Client: My binder covers a surface of helices and loops on 3-isopropylmalate dehydratase small subunit 1 from Deinococcus radiodurans, where hydrophobic patches lie among charged side chains.

The target sequence is: MPRIWKFGDSVNTDDILPGKFAPFMAGEDVFQTFAFHYVRPEFAAQVQPGDVLIGGRNWGLGSSREYAPQALKKLHIGGIVAPSFARIHYRNLLNLGIPAFEYDLTELLEDGDEVTLDAQTGLLTYADGTVQLPPPPEFLREALKEGSILEFFKKHGRFPGEEPGAEASTETASAAE

The starting minibinder, with two helices and 64 residues, is: PKPYEDMTPDEREDEEERRLLDRILDRLAERYRRNGYVLTPEDQRRLNAAFNQLRRRILRRRRR

The two are predicted to dock like this:
Amino acid sequence: MPRIWKFGDSVNTDDILPGKFAPFMAGEDVFQTFAFHYVRPEFAAQVQPGDVLIGGRNWGLGSSREYAPQALKKLHIGGIVAPSFARIHYRNLLNLGIPAFEYDLTELLEDGDEVTLDAQTGLLTYADGTVQLPPPPEFLREALKEGSILEFFKKHGRFPGEEPGAEASTETASAAE
Amino acid sequence: PKPYEDMTPDEREDEEERRLLDRILDRLAERYRRNGYVLTPEDQRRLNAAFNQLRRRILRRRRR
């Protein structure tokens, strides 16, 4: 059963993944095991796929580097819920297809609480009922398995949310030289 | 991160593609919040047009 990992305000990108554990330092296959190394050292060893992170204001302050959200992607978290996100970090979450919801759950839920989060609809179910979070944009559903939007493009020849075949029509017209 | 002037031509093109995508996503996130977490038909048209520009840039690079 997925559970809540509760953090405070201003969780920054170094809290999520310290720079010395970046993939090029710690290894591309293992850097995610250092997620929250200093602020929640038990996290990487105990987190289960689908677990939900909640935080306070300004989630993801700090560096624009993508390896902090990449570490969370590799751990298969179910989503991140916070009343606000740093703009650059939020954009990186969107690019990686990591579910992110602007909502304050810190007065409703506690660390370790069991939840079910439907990332497609934003419906969160907990012991005492349900909460409707703001749903993610529909196109992110297609990107979740490919690592990034540009990697999705390289594999499929289209962007997430485009109808199959749209790229062929445009490409054919451009190639008529 | 390497300064732009020290990048190879391929690295510069990778960076330009990333910067264009970053701008697309920044504008999308802003409008999504302002519109109550929905993409309006106008937002979808803007996204499609921006993706078309990015696609054209990527495909022109591939043909070089």

Consultant: Every structure and binding change here is a computed prediction, with no measurement behind it. Each step edits the parent, the best design so far, and only an improvement replaces it. Residues we mention up to 64 are the binder's, and higher numbers are the target's.

Client: The first step is P1E/Y37K/R55Q. P1 has no stable contact, loop residue Y37 hydrogen-bonds to target E102, and R55 in helix 2 pairs with E162 and lies against F153 and F159. Is binding preserved?

Consultant: No, predicted binding is greatly reduced, and no reliable pose emerges. Disrupting both glutamate contacts may be responsible, but the edits cannot be separated.

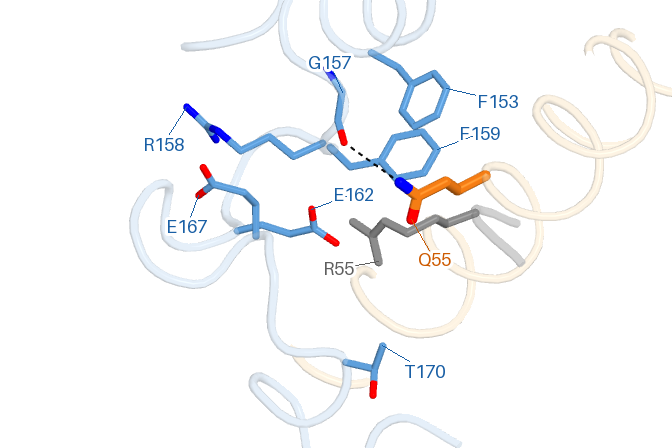
R55Q near target F153, F159 and E162, with the old side chain gray, the new one orange and target residues blue. In every panel, a dashed line is a polar contact in that particular model; only those that persist from model to model count as bonds in the text.

Client: What does D6E/Y37G/R63A do to binding? D6 has no regular partner, Y37 contacts target E102 and P134, and R63 pairs with E177.

Consultant: Nothing notable; modelled binding holds steady. G37 only grazes P134 and P135, and A63 loses the pairing. New salt bridges from binder D14 and E17 to target K154 may compensate.

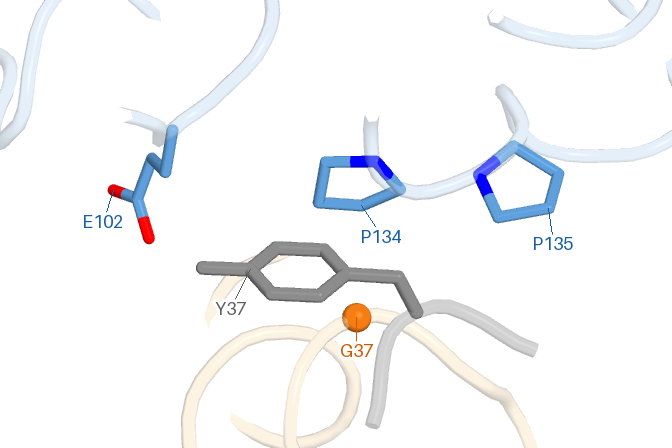
Y37G beside target E102, P134 and P135.

Client: Would D22Y/L47W/L59H strengthen the grip? D22 in helix 1 forms a salt bridge with target R91, while L47 and L59 in helix 2 touch F139 and E171.

Consultant: No, predicted binding stays roughly where it was. Y22 hydrogen-bonds to E66 and rests on R91 and N95, W47 keeps F139, and H59 meets F153. These contacts may offset the lost salt bridge.

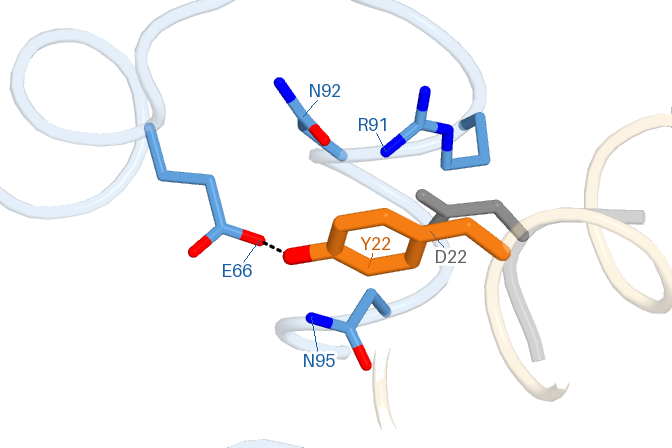
D22Y among target E66, R91 and N95.

Client: R62, near the end of helix 2, only brushes target E171. Is binding preserved in the R62K variant?

Consultant: Preserved and improved, by prediction, so this becomes the parent. K62 holds no lasting contact, and although binder P1 now meets target R65, the contacts don't clearly explain the gain.

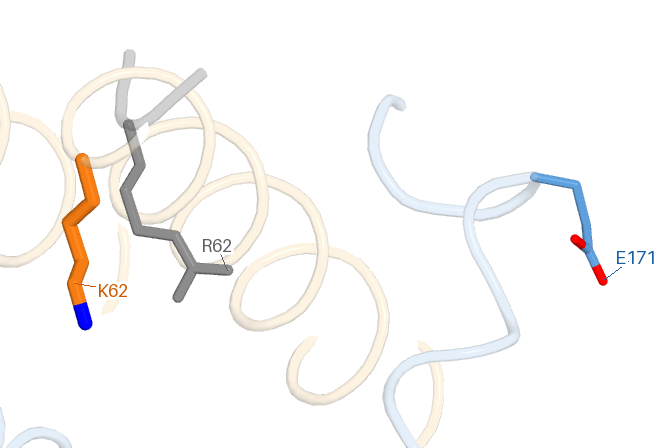
R62K near target E171.

Client: What does D22F do, given that aspartate's salt bridge to target R91?

Consultant: Computed binding hardly changes. The ring lies against E66, R91 and N95, so packing can apparently substitute for charge pairing here.

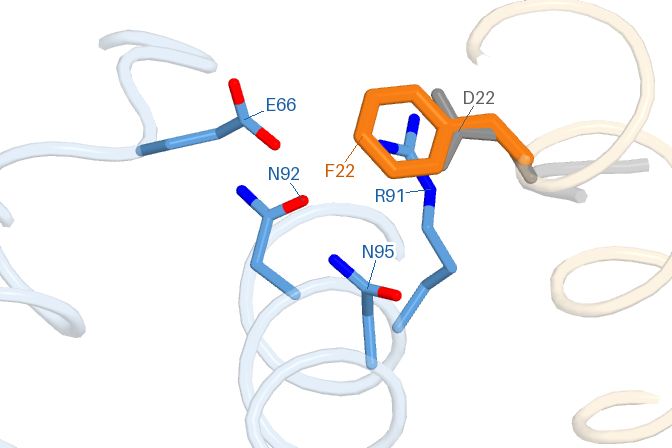
D22F with target E66, R91 and N95.

Client: A49 in helix 2 has no settled contact. Would A49H tighten the grip?

Consultant: No, expected binding is about the same. H49 reaches E177, the target's last residue, which may be too mobile to offer much.

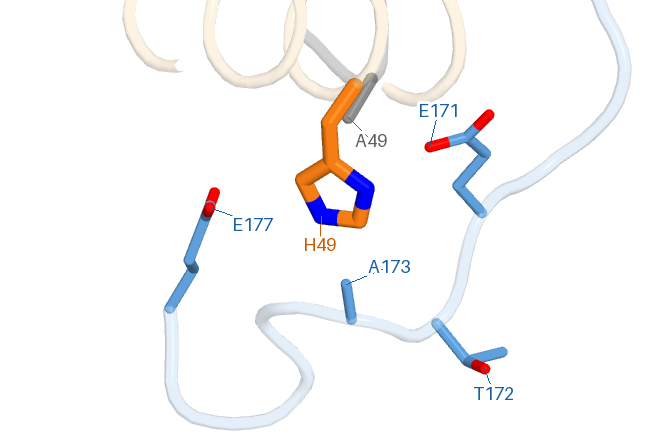
A49H near target E171, A173 and E177.

Client: Is binding preserved with L28A/Y37G/Q53A? L28 in helix 1 touches target F139, Y37 contacts E102 and P134, and Q53 has no partner.

Consultant: No, predicted binding falls sharply, leaving no dependable pose. Y37G is tolerated in the earlier combination, so lost hydrophobic cover on F139 is a plausible, unproven cause.

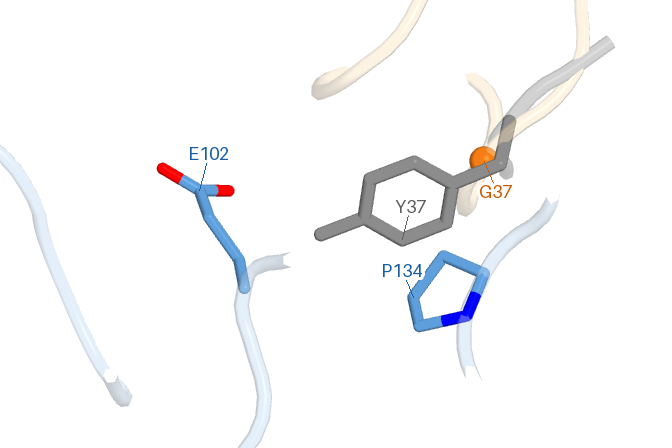
Y37G beside target E102 and P134.

Client: What does R46Q/Q53E/R56Q do? None of these helix 2 residues consistently touches the target.

Consultant: It weakens modelled binding. Q56 reaches T170, but binder L25 leaves target I149. All three edits make the binder more negative, which may suit the target's acidic tail poorly.

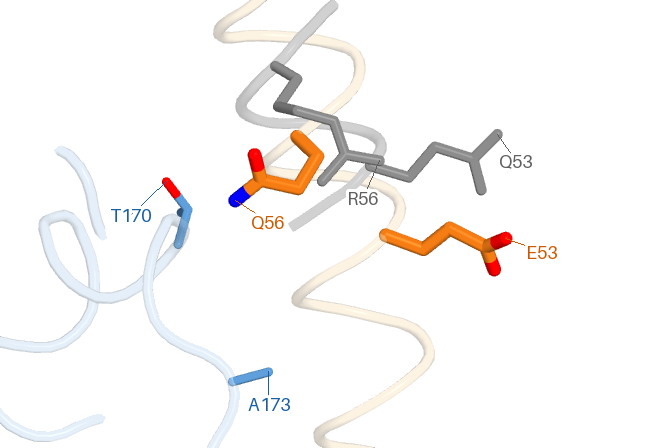
R56Q and Q53E near target T170 and A173.

Client: Would Y32I/N52F strengthen the grip? Y32 in helix 1 hydrogen-bonds to the backbone of target P135 and P136 and leans on P137, while N52 touches E167.

Consultant: No, the predicted grip is far weaker, with no trustworthy pose. Isoleucine's side chain cannot make those hydrogen bonds, though the bulky F52 could also contribute.

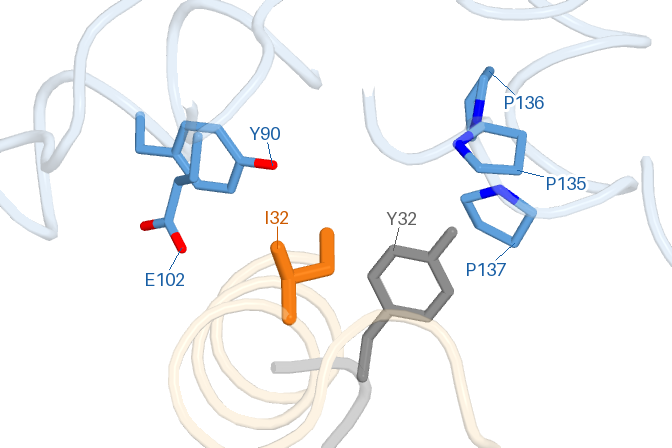
Y32I beside target P135, P136 and P137.

Client: Is binding preserved when Y32W alone replaces that tyrosine against the prolines?

Consultant: No, computed binding is reduced. W32 contacts target Y90, L94, P136, P137 and L140 but loses the backbone hydrogen bonds. Broader packing seemingly cannot replace a well-placed donor.

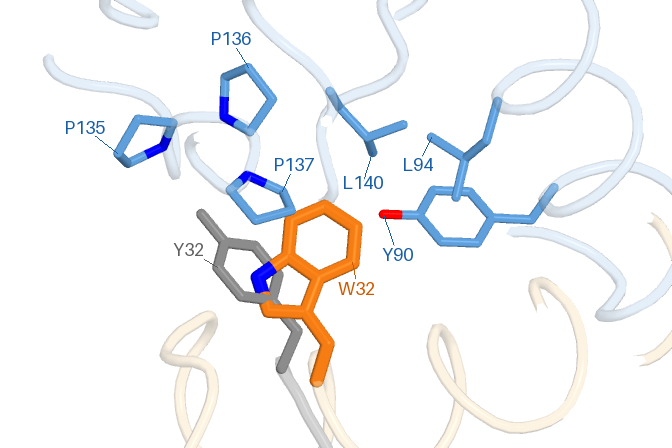
Y32W among target Y90, L94, P136 and P137.

Client: What does F51W/Q53A do? In helix 2, F51 sits against target F159 and E162, and Q53 makes no stable contact.

Consultant: It greatly strengthens predicted binding, and both edits enter the parent. W51 keeps those partners and adds I149, so the larger ring probably fills hydrophobic space. A53 has no partner but might stabilize the helix, so the credit stays with the pair.

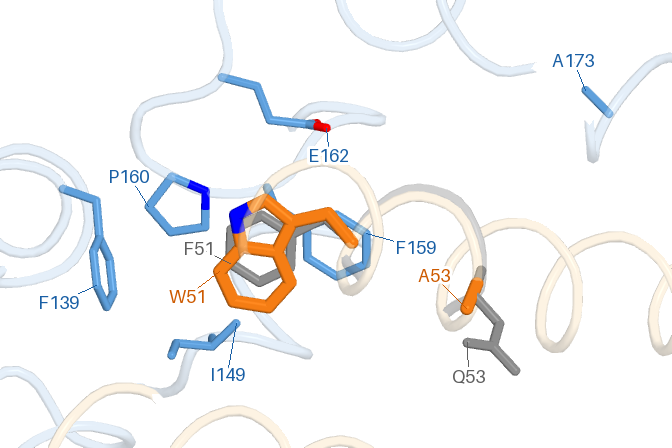
F51W and Q53A with target I149, F159 and E162.

Client: Would W51L/R56Q improve the grip? W51 spans target I149, F159 and E162, while R56 has no regular contact.

Consultant: No, it weakens the modelled grip. L51 trades I149 for F139, and binder R18 loses its links to target E66 and N92. The smaller side chain may matter, but so may the lost positive charge.

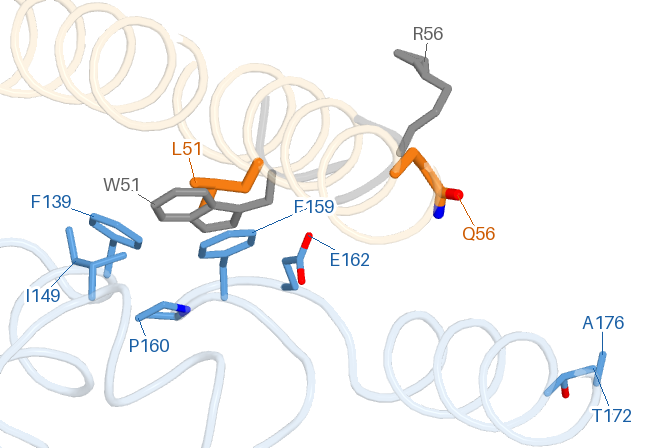
W51L and R56Q with target F139, I149, F159 and E162.

Client: Is binding preserved with L25I/A29F/R55L? In helix 1, L25 touches target R91, N95 and I149, and A29 faces Y90. R55 contacts F153, F159 and E162.

Consultant: No, predicted binding drops steeply, and the pose is uncertain. Altered branching at 25, crowding at 29 and loss of the salt bridge at 55 are all possible causes.

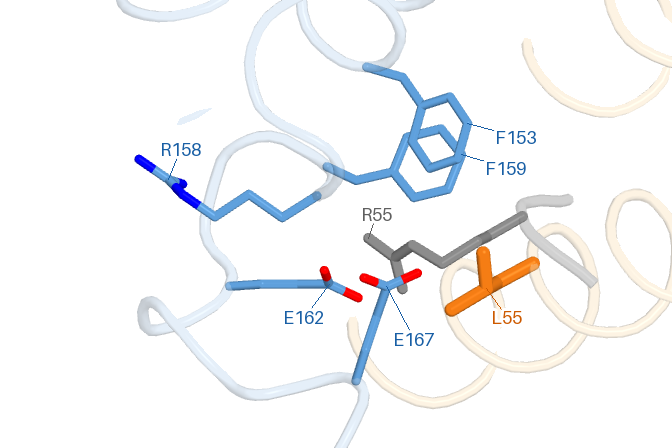
R55L near target F153, F159 and E162.

Client: What does Y37G/W51L/R63A do? Y37 hydrogen-bonds to target E102, W51 touches I149, F159 and E162, and R63 pairs with E177.

Consultant: It weakens computed binding. The pose shifts, with L51 on F139 and F159, G37 skimming the prolines and A63 free. Binder L25 also leaves N95 and I149, suggesting that trimming several contacts together unsettles helix 1.

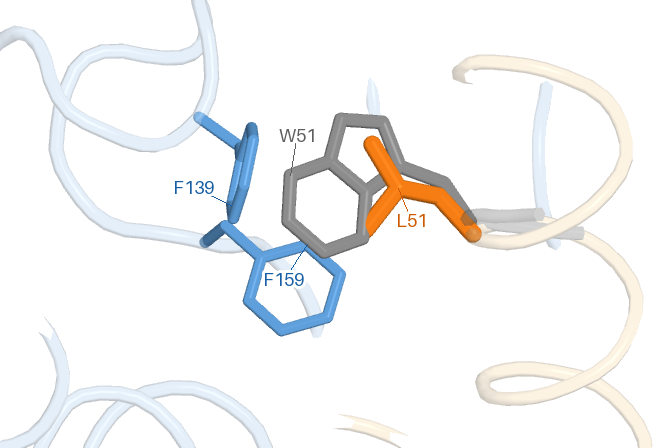
W51L near target F139 and F159, with the old binder overlaid on the new pose.

Client: D26 in helix 1 pairs with target R87 and R91. Would D26E strengthen the grip?

Consultant: No, expected binding stays about level. E26 pairs with R91 and lies along it, perhaps balancing the lost bridge to R87.

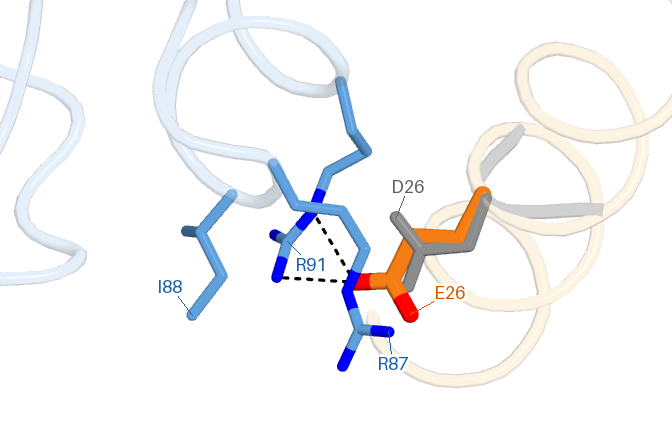
D26E beside target R87 and R91.

Client: L25 nestles against target R91, N95 and I149. Is binding preserved in the L25Q variant?

Consultant: No, it is predicted to be far weaker, with no convincing pose. This lone edit suggests the site needs a hydrophobic side chain, since burying an amide without hydrogen-bond partners is costly.

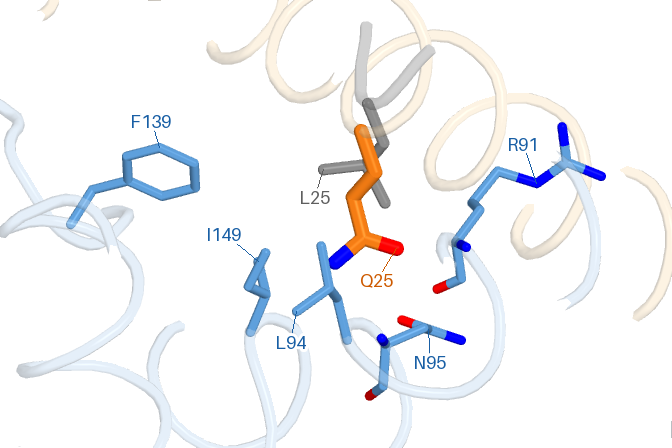
L25Q among target R91, L94, N95 and I149.

Client: What does Y32R/W51L/R63A do? Y32 holds target P135 through P137, W51 touches I149, F159 and E162, and R63 pairs with E177.

Consultant: It slightly strengthens predicted binding, making this the parent. R32 keeps a hydrogen bond to the P135 backbone and rests on P137, L51 touches F159, and A63 is free. Binder L28 also gains P137. Arginine plausibly supplies both reach and a donor, though its own contribution isn't isolated.

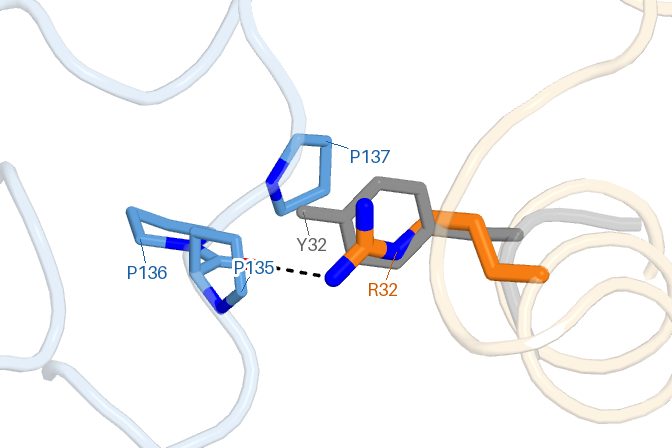
Y32R beside target P135, P136 and P137.

Client: D14 in helix 1 forms a salt bridge with target K154. Would D14E strengthen the grip?

Consultant: No, the modelled grip weakens. E14 loses that bridge, and binder I58 leaves target F153. The longer side chain probably misplaces the charge.

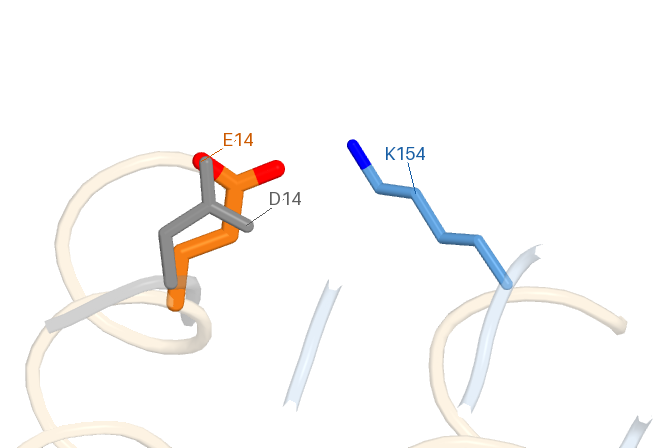
D14E near target K154.

Client: A29 rests against target Y90. Is binding preserved with A29L?

Consultant: No, computed binding is greatly reduced. L29 touches Y90, R91 and L94, but binder L25, D26 and L28 lose target L94, R87 and P137, respectively. The bulk likely keeps helix 1 from seating closely.

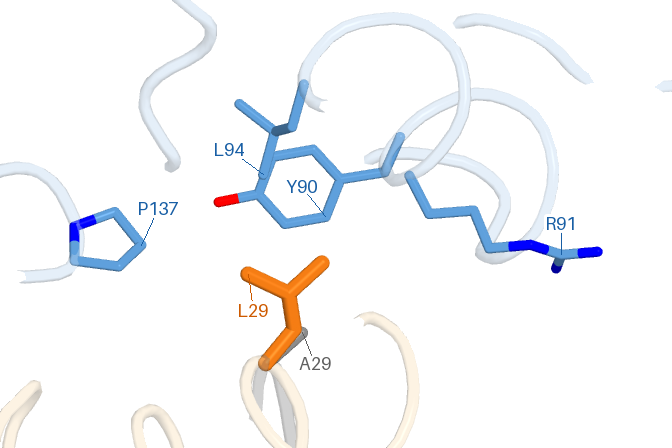
A29L among target Y90, R91, L94 and P137.

Client: Which design comes out best overall?

Consultant: The one carrying Y32R/F51L/Q53A/R62K/R63A relative to the start. It is predicted to bind far better, with a confidently modelled interface.

Its sequence is: PKPYEDMTPDEREDEEERRLLDRILDRLAERRRRNGYVLTPEDQRRLNAALNALRRRILRRKAR

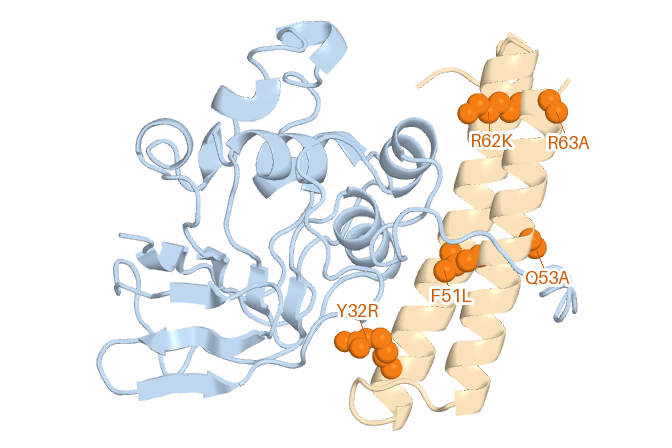
The final complex, with the target pale blue, the binder pale orange and side chains that differ from the start as orange spheres.

Client: What does this target want from a binder?

Consultant: The predictions favor a hydrophobic face on helix 1: L21 against target I149 and L150, L25 against L94, N95 and I149, L28 against P137 and F139, and a small A29 against Y90. Position 32 seems to need a long hydrogen-bond donor, tyrosine or arginine, that reaches the P135 backbone.

On helix 2, they favor hydrophobic residues at 47, 51, 54 and 58 covering target F139, F159 and F153, with R55 pairing with E162. Tryptophan at 51 is part of the largest gain, while leucine there fares differently depending on the accompanying edits.

Around this core sit complementary charges: binder D14 with target K154, R18 with E66, D22 and D26 with R91, and R33 with E102. Position 22 also accepts an aromatic ring, and 26 accepts glutamate.

The predictions argue against a polar residue at 25, bulk at 29, tryptophan at 32 and a longer acid at 14. Less certainly, because those edits come in groups, they discourage shrinking L28, removing the charge at 55 or making helix 2 more negative.